Mutating a nanobody against a Lacibacter heavy-metal-associated domain

The starting design was a 125-residue nanobody that sat against helices of a heavy-metal-associated domain-containing protein from Lacibacter. All structures and binding outcomes here came from computation, and none was measured.

Target: MIELFKTNVDDVSAKEYLIRLLEQFFPDCRITIDMHDCDKVLRLEGLNVQPETVKQLVREKGFHCNELH

Starting nanobody: QVQLVESGGGVVQTGDSLMLSCTVSGHTFDILAMGWFRQTPRKQREFVAAIGSLGNPKIYGNSVKGRFTVSRDNAKNMVYLRMNSLKPEDTAVYFCAVTLEPRGPVRDPSSYDYWGQGTQVTVSS

Backbone model:
Amino acid sequence: MIELFKTNVDDVSAKEYLIRLLEQFFPDCRITIDMHDCDKVLRLEGLNVQPETVKQLVREKGFHCNELH
Amino acid sequence: QVQLVESGGGVVQTGDSLMLSCTVSGHTFDILAMGWFRQTPRKQREFVAAIGSLGNPKIYGNSVKGRFTVSRDNAKNMVYLRMNSLKPEDTAVYFCAVTLEPRGPVRDPSSYDYWGQGTQVTVSS
Repeated sequence: MIELFKTNVDDVSAKEYLIRLLEQFFPDCRITIDMHDCDKVLRLEGLNVQPETVKQLVREKGFHCNELH
Repeated sequence: QVQLVESGGGVVQTGDSLMLSCTVSGHTFDILAMGWFRQTPRKQREFVAAIGSLGNPKIYGNSVKGRFTVSRDNAKNMVYLRMNSLKPEDTAVYFCAVTLEPRGPVRDPSSYDYWGQGTQVTVSS
């Protein structure tokens, strides 16, 4: 399954931190953030991705995170 | 800078329930996740459960899923492991641990920065 989220991640250090944070809880997923995209799309590909958990973790660190369909 | 003390261990019978507690003190603002692990003399340290800093997500090892529940009380700086339907195979020293940085998966002991001294749980048949 692939889950996509619009974010406001604004620098490389934040991107790297968030990917490592999400990998803690979703270690079997491929996780990327496209910094060149205007929506700063966060992508998780794998099994058992829980969109509400992803949103909670990202928002807890001060970033916007909303599902894209 | 973070201290962890487990309590609540003891000797119980097969089928019993037990609740372990972990008291967390010191510089707790940076904690990302808290985990429970267990170790027997014959085996490597086994992942039991983990919980995120706001009470989610809750992640369980396959051998305990459906029987154990991890929870936390942020006002008391406590993390709990409620163990139901205990089996002799659950006999181990149980450790709580915390990670302050995202160094690796929560199931991996090497991801954790601070550990308690452990509490013994013995389940007799």

Numbering runs sequentially along each chain, not by an antibody scheme. In CDR3, P102 packed against target Y17, R20, L21 and Q24, and P105 against target P27. The backbones of G104 and V106 hydrogen-bonded to target Q24. Target F25 was covered by V106, A33 of CDR1, and P57 and I59 of CDR2, with P57 also reaching target T53. S53 hydrogen-bonded to target E60, and L54 lay against it. Each variant was made from, and compared with, the best design so far, called the baseline. All mutations are in the nanobody.

M34A ranked better and became the baseline. Neither side chain at this CDR1 position touched the target steadily, and neighboring A33 lost its packing on target F25. The contacts did not explain the gain. Residue 34 usually faces the nanobody core, so shrinking it may have shifted the loop.

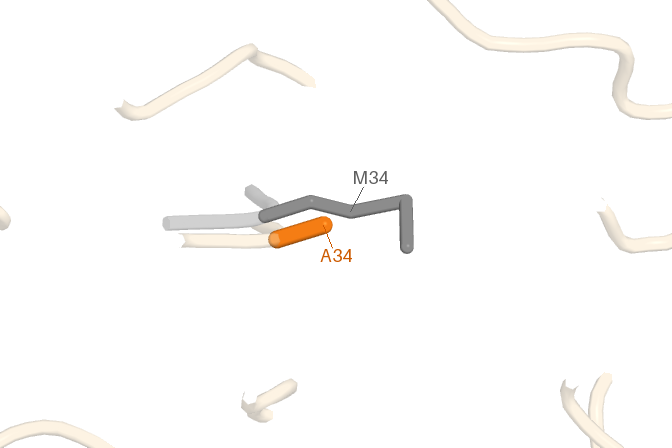
M34A, with no target residue near enough to draw; close-ups show old side chains in gray, new ones in orange and target residues in blue. These views use one predicted model apiece and draw its polar contacts as dashes; only those that persist from model to model count as bonds in the text.

S53R+L54Y+P57L was strongly disfavored by the calculation, and no reliable binding mode emerged. Three CDR2 residues that had engaged target E60, F25 and T53 all grew at once. Crowding was plausible, though no single mutation could be blamed.

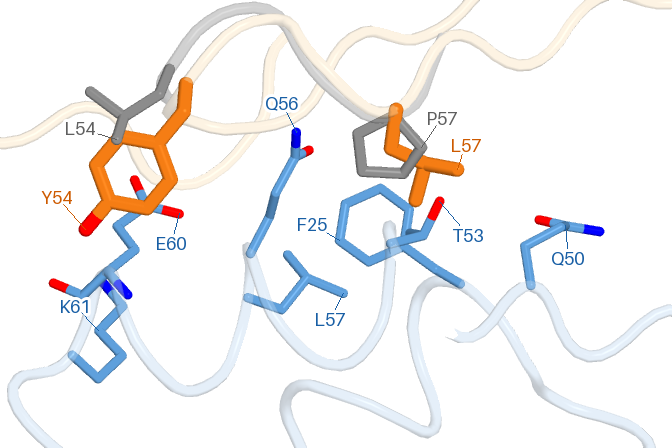
P57L and L54Y, overlaid on the earlier pose, near target F25, T53, L57 and E60.

T99Y was a much poorer predicted binder. The threonine in CDR3 had only grazed target Q24, and with tyrosine the complex could not be modelled with confidence. A light contact did not necessarily mean there was room for an aromatic ring.

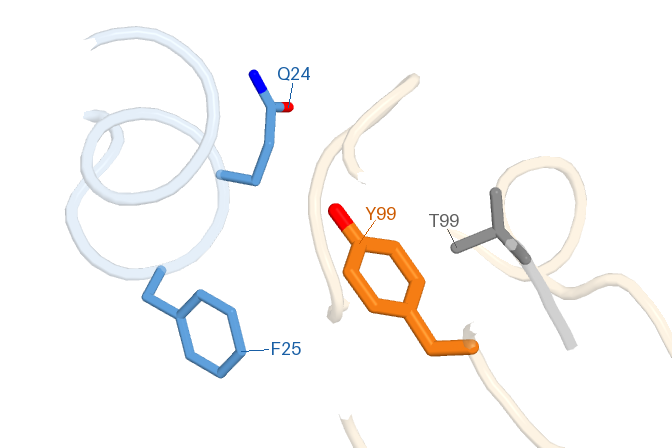
T99Y with target Q24 and F25.

L32Q+S53D+L54I was predicted to be advantageous and was carried forward. In CDR1, Q32 traded leucine's packing on target L21 for a hydrogen bond to target Q24. D53 formed a salt bridge with target K61 in place of serine's bond to target E60, while I54 packed on target Q56 as well as E60. P57 gained contact with target L57, and G104 lost its backbone bond to target Q24. Polar partners may suit this rim, but the gain belonged to the three mutations together.

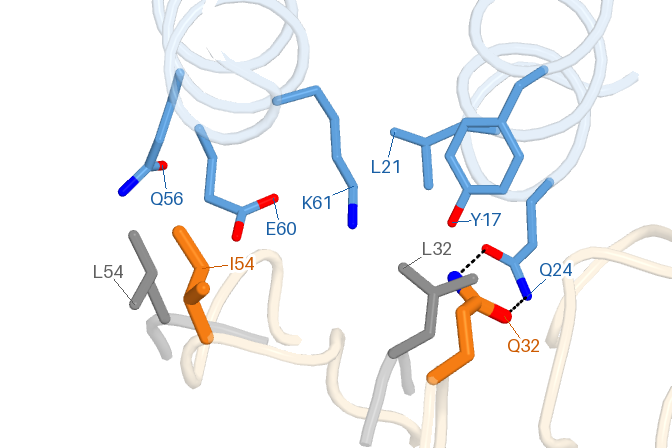
L32Q and L54I among target Y17, L21, Q24, Q56, E60 and K61.

The reversion D53S was predicted to be tolerated, ranking about level with the baseline, which kept D53. Serine gave up the salt bridge to target K61 and recovered the hydrogen bond to target E60. Either small polar residue seemed to serve, so the salt bridge was unlikely to explain the previous gain.

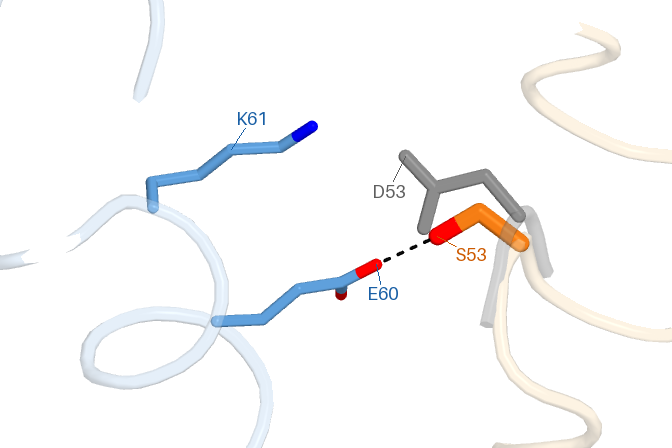
D53S beside target E60 and K61.

N56Q+P102R+R103S ranked far worse, with no dependable placement on the target. N56 had rested on target Q56, and R103 had just brushed target Q24. Losing P102 was the likeliest cause, since its compact ring had fitted against target Y17, R20, L21 and Q24, and arginine could bring a like charge toward R20. That mutation was not isolated, however.

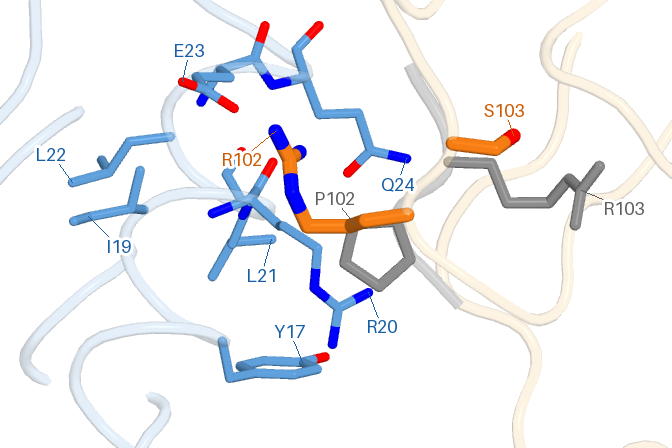
P102R and R103S, overlaid on the earlier pose, near target Y17, R20, L21 and Q24.

E101Q+P102T+R103T was predicted to be severely damaging and also left the pose uncertain. E101 had made no steady target contact. Even a small replacement for P102 failed in this combination, suggesting that the proline's shape or rigidity mattered, although R103 had again changed alongside it.

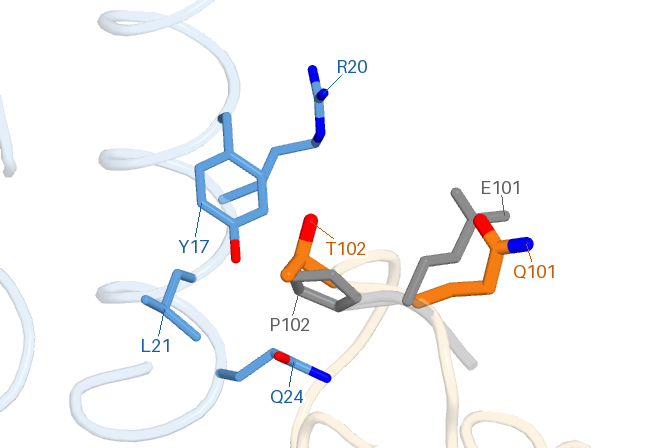
P102T and E101Q with target Y17, R20, L21 and Q24.

The calculation strongly disfavored G104Y. The glycine had made only glancing contact with target Q24, yet tyrosine left no convincing complex. Glycine can adopt backbone angles that other residues resist, and the CDR3 turn may have depended on that.

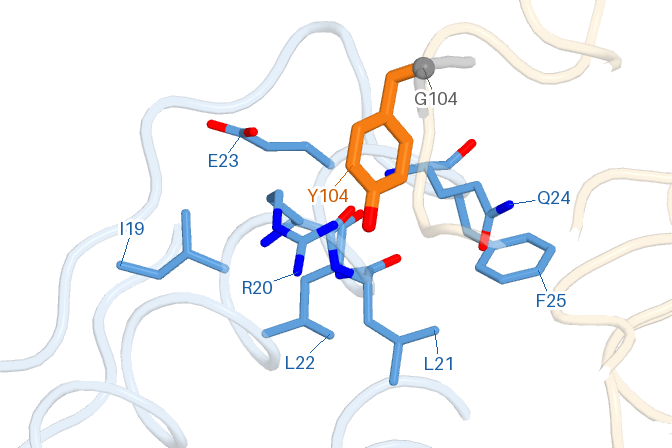
G104Y, overlaid on the earlier pose, with target residues including R20, E23, Q24 and F25.

P57G was a far poorer predicted binder. Proline's packing on target F25, T53 and L57 gave way to a backbone hydrogen bond to target E60. N56 gained a backbone bond and packing there too, K58 made a backbone bond to target T53, and P102 lost contact with target L21. The new hydrogen bonds apparently could not replace a rigid ring on a largely nonpolar patch.

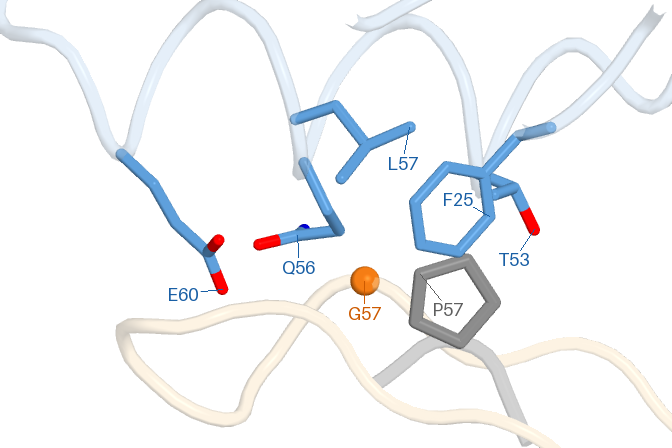
P57G with target F25, T53, Q56, L57 and E60.

I54R was favored by the calculation and entered the baseline. Isoleucine had packed on target Q56 and E60, whereas arginine packed only on E60. Its positive charge may have complemented that glutamate and nearby nanobody D53, although no salt bridge to the target was seen.

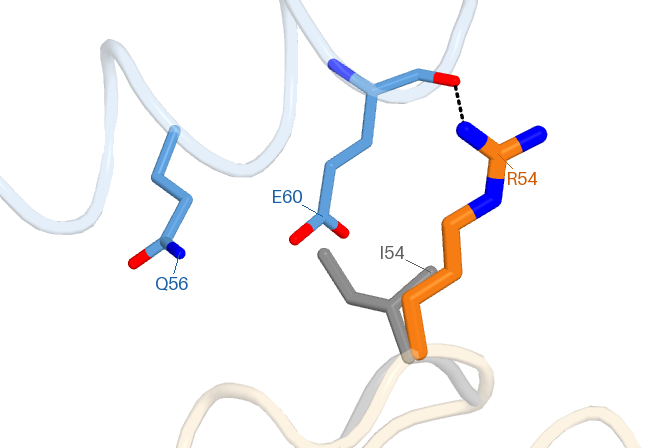
I54R beside target Q56 and E60.

G52S ranked worse. Serine packed on target F25, which this CDR2 glycine had scarcely reached, but N56 lost its contact with target Q56. Even a small side chain may have nudged the loop out of position.

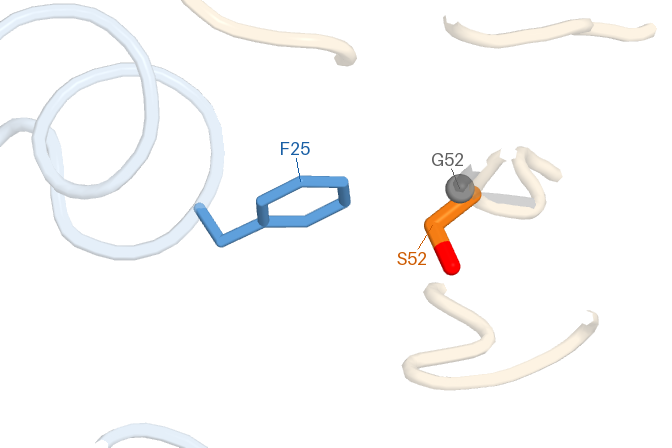
G52S next to target F25.

For P57R, the predicted damage was large, and the binding mode became uncertain. A long, charged side chain was probably a poor match for proline's place against target F25, T53 and L57. With the glycine result, this pointed to a need for compact nonpolar packing, a constrained backbone, or both.

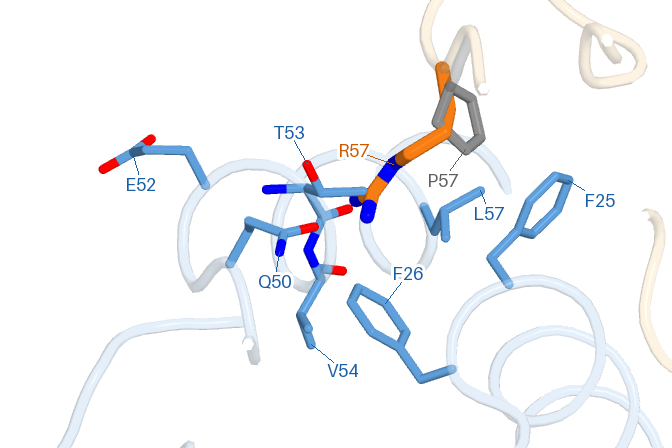
P57R, overlaid on the earlier pose, with target residues including F25, T53 and L57.

G104H ranked far below the baseline. Histidine only skimmed target Q24, as glycine had, so the contacts offered no explanation. As with tyrosine, strain in the turn or unwelcome bulk was a reasonable guess.

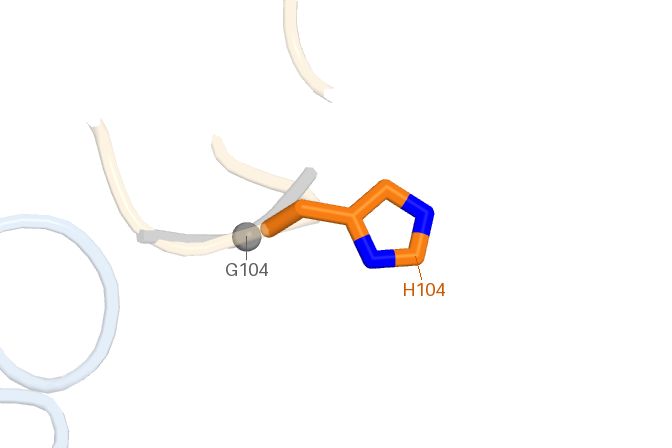
G104H, with no target residue close enough to be drawn.

I59Y was heavily disfavored by the calculation. Isoleucine had packed on target F25, and tyrosine yielded no trustworthy pose. Although aromatic rings often pair well, the space beside this phenylalanine seemed better suited to a smaller aliphatic group.

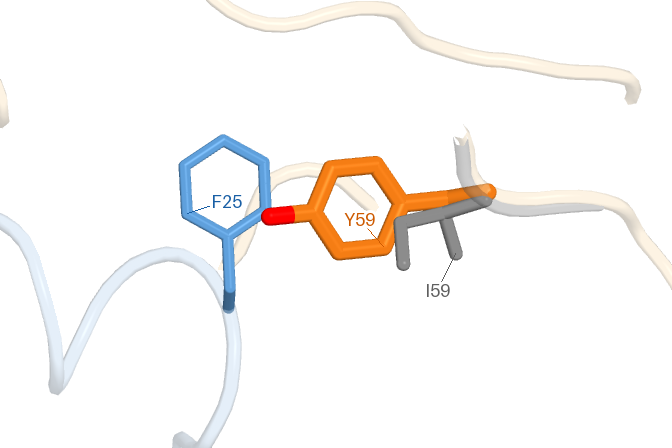
I59Y, overlaid on the earlier pose, beside target F25.

R54H+G104R+P105L proved a much poorer predicted binder, with an unresolved binding mode. It replaced the arginine on target E60, the proline on target P27 and the CDR3 glycine. Since mutating G104 alone had already been costly, the result said little about the other two positions.

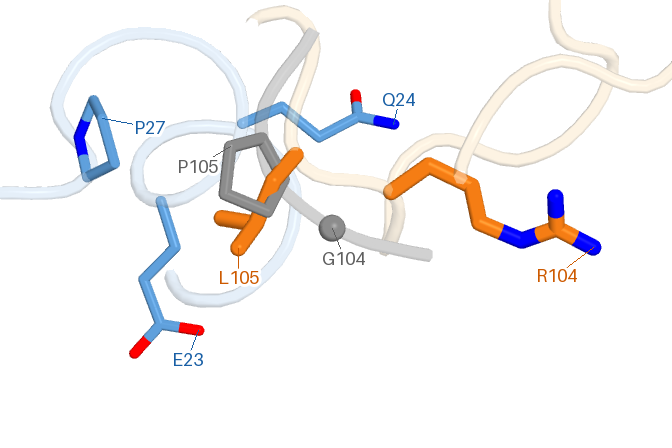
P105L and G104R near target E23, Q24 and P27.

Q32I+D53L was predicted to be highly damaging. I32 lost the hydrogen bond to target Q24 and made only faint contact with target Y17, L21, Q24 and F25. L53 had no steady partner, escaping aspartate's nearness to the like-charged target E60 but losing the salt bridge to K61. G104 regained its backbone bond to target Q24, while P102 lost one it had made to target R20 in the baseline. Polar contacts had apparently been given up without firm packing in return.

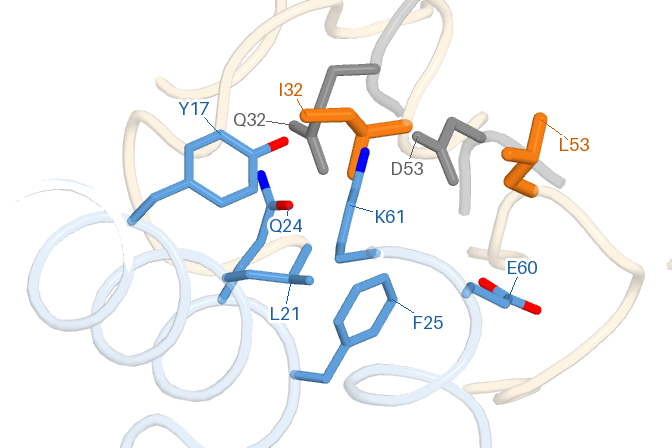
Q32I and D53L among target Y17, L21, Q24, F25, E60 and K61.

Q32H ranked much worse. Histidine kept a hydrogen bond to target Q24, and G104 recovered its backbone bond to the same residue. The contacts did not account for the loss, though the stiffer, bulkier ring may have fitted less well than glutamine.

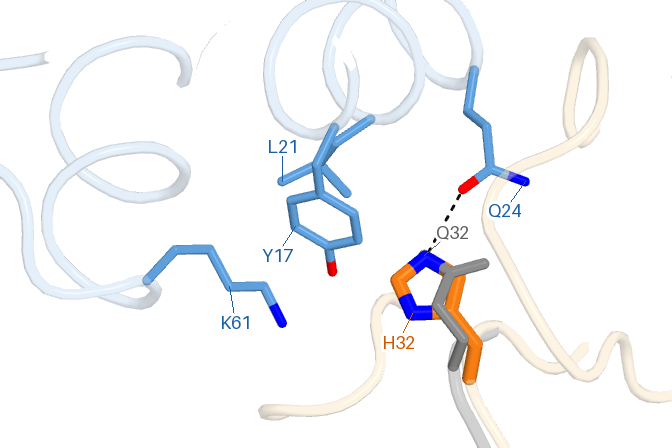
Q32H with target Y17, L21, Q24 and K61.

The calculation weighed heavily against N56L+V106H, which could not be placed reliably. N56 had lain against target Q56, while V106 had combined a backbone-to-backbone bond to target Q24 with packing on Q24 and F25. A larger, polar ring could have disturbed both roles, but the two mutations were not tested separately.

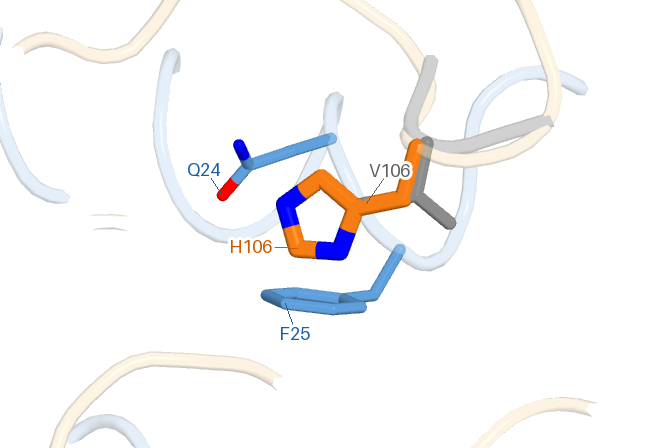
V106H, overlaid on the earlier pose, beside target Q24 and F25.

Q32D+L100D was a better predicted binder and became the baseline. D32 preserved the hydrogen bond to target Q24 with a shorter side chain, and position 100 in CDR3 had no steady target contact before or after. The added negative charge may have complemented target R20 and K61 at a distance, but the contacts did not explain the gain, and neither mutation could be credited alone.

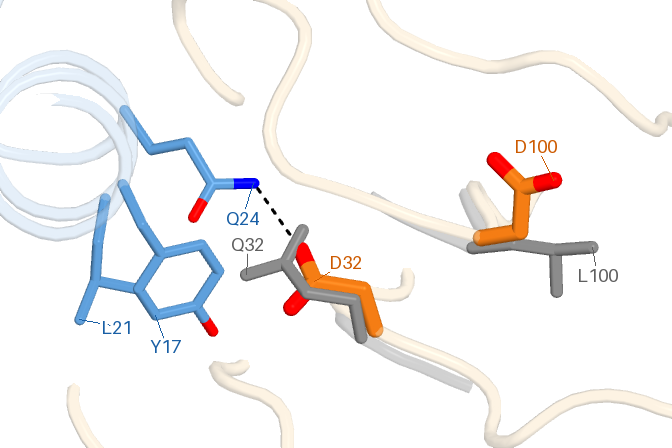
Q32D and L100D with target Y17, L21 and Q24.

That variant was the best overall. It carried L32D+M34A+S53D+L54R+L100D relative to the start, ranked far better, and had a confidently modelled interface. In this model R54 also hydrogen-bonded to the backbone of target E60, although like charges stayed close between R54 and target K61 and between D53 and target E60.

Final nanobody: QVQLVESGGGVVQTGDSLMLSCTVSGHTFDIDAAGWFRQTPRKQREFVAAIGDRGNPKIYGNSVKGRFTVSRDNAKNMVYLRMNSLKPEDTAVYFCAVTDEPRGPVRDPSSYDYWGQGTQVTVSS

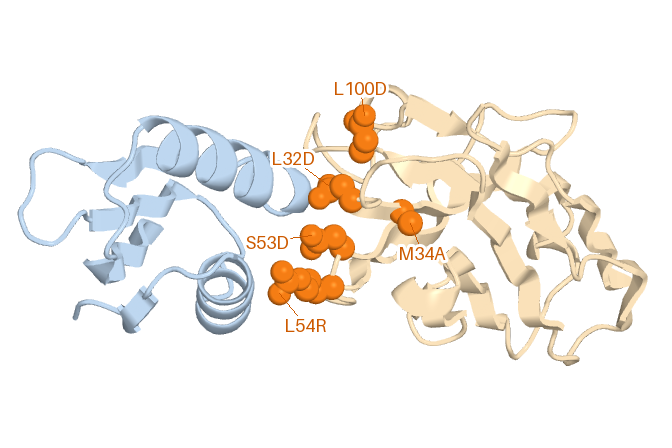
The final complex, with the target in pale blue, the nanobody in pale orange and side chains that differ from the start as orange spheres.

Taken together, the predictions favored compact nonpolar side chains at the center of this site: nanobody P57, I59 and V106 around target F25, and P102 against target Y17, R20, L21 and Q24, with P105 resting on target P27. Single mutations supported P57 and I59 directly, while the evidence for the other three came from contacts and combined mutations.

At the rim, the calculation favored polar partners: aspartate or glutamine at nanobody position 32 for target Q24, aspartate or serine at 53 for target E60 and K61, and arginine at 54 against target E60. Away from direct contact, it favored A34 and accepted D100 alongside D32. It argued against replacing G52 or G104, putting tyrosine at 59 or 99 or histidine at 32, and making both 32 and 53 hydrophobic. Extra hydrogen bonds were not enough to improve predicted binding, and the favored designs all kept the same central packing residues.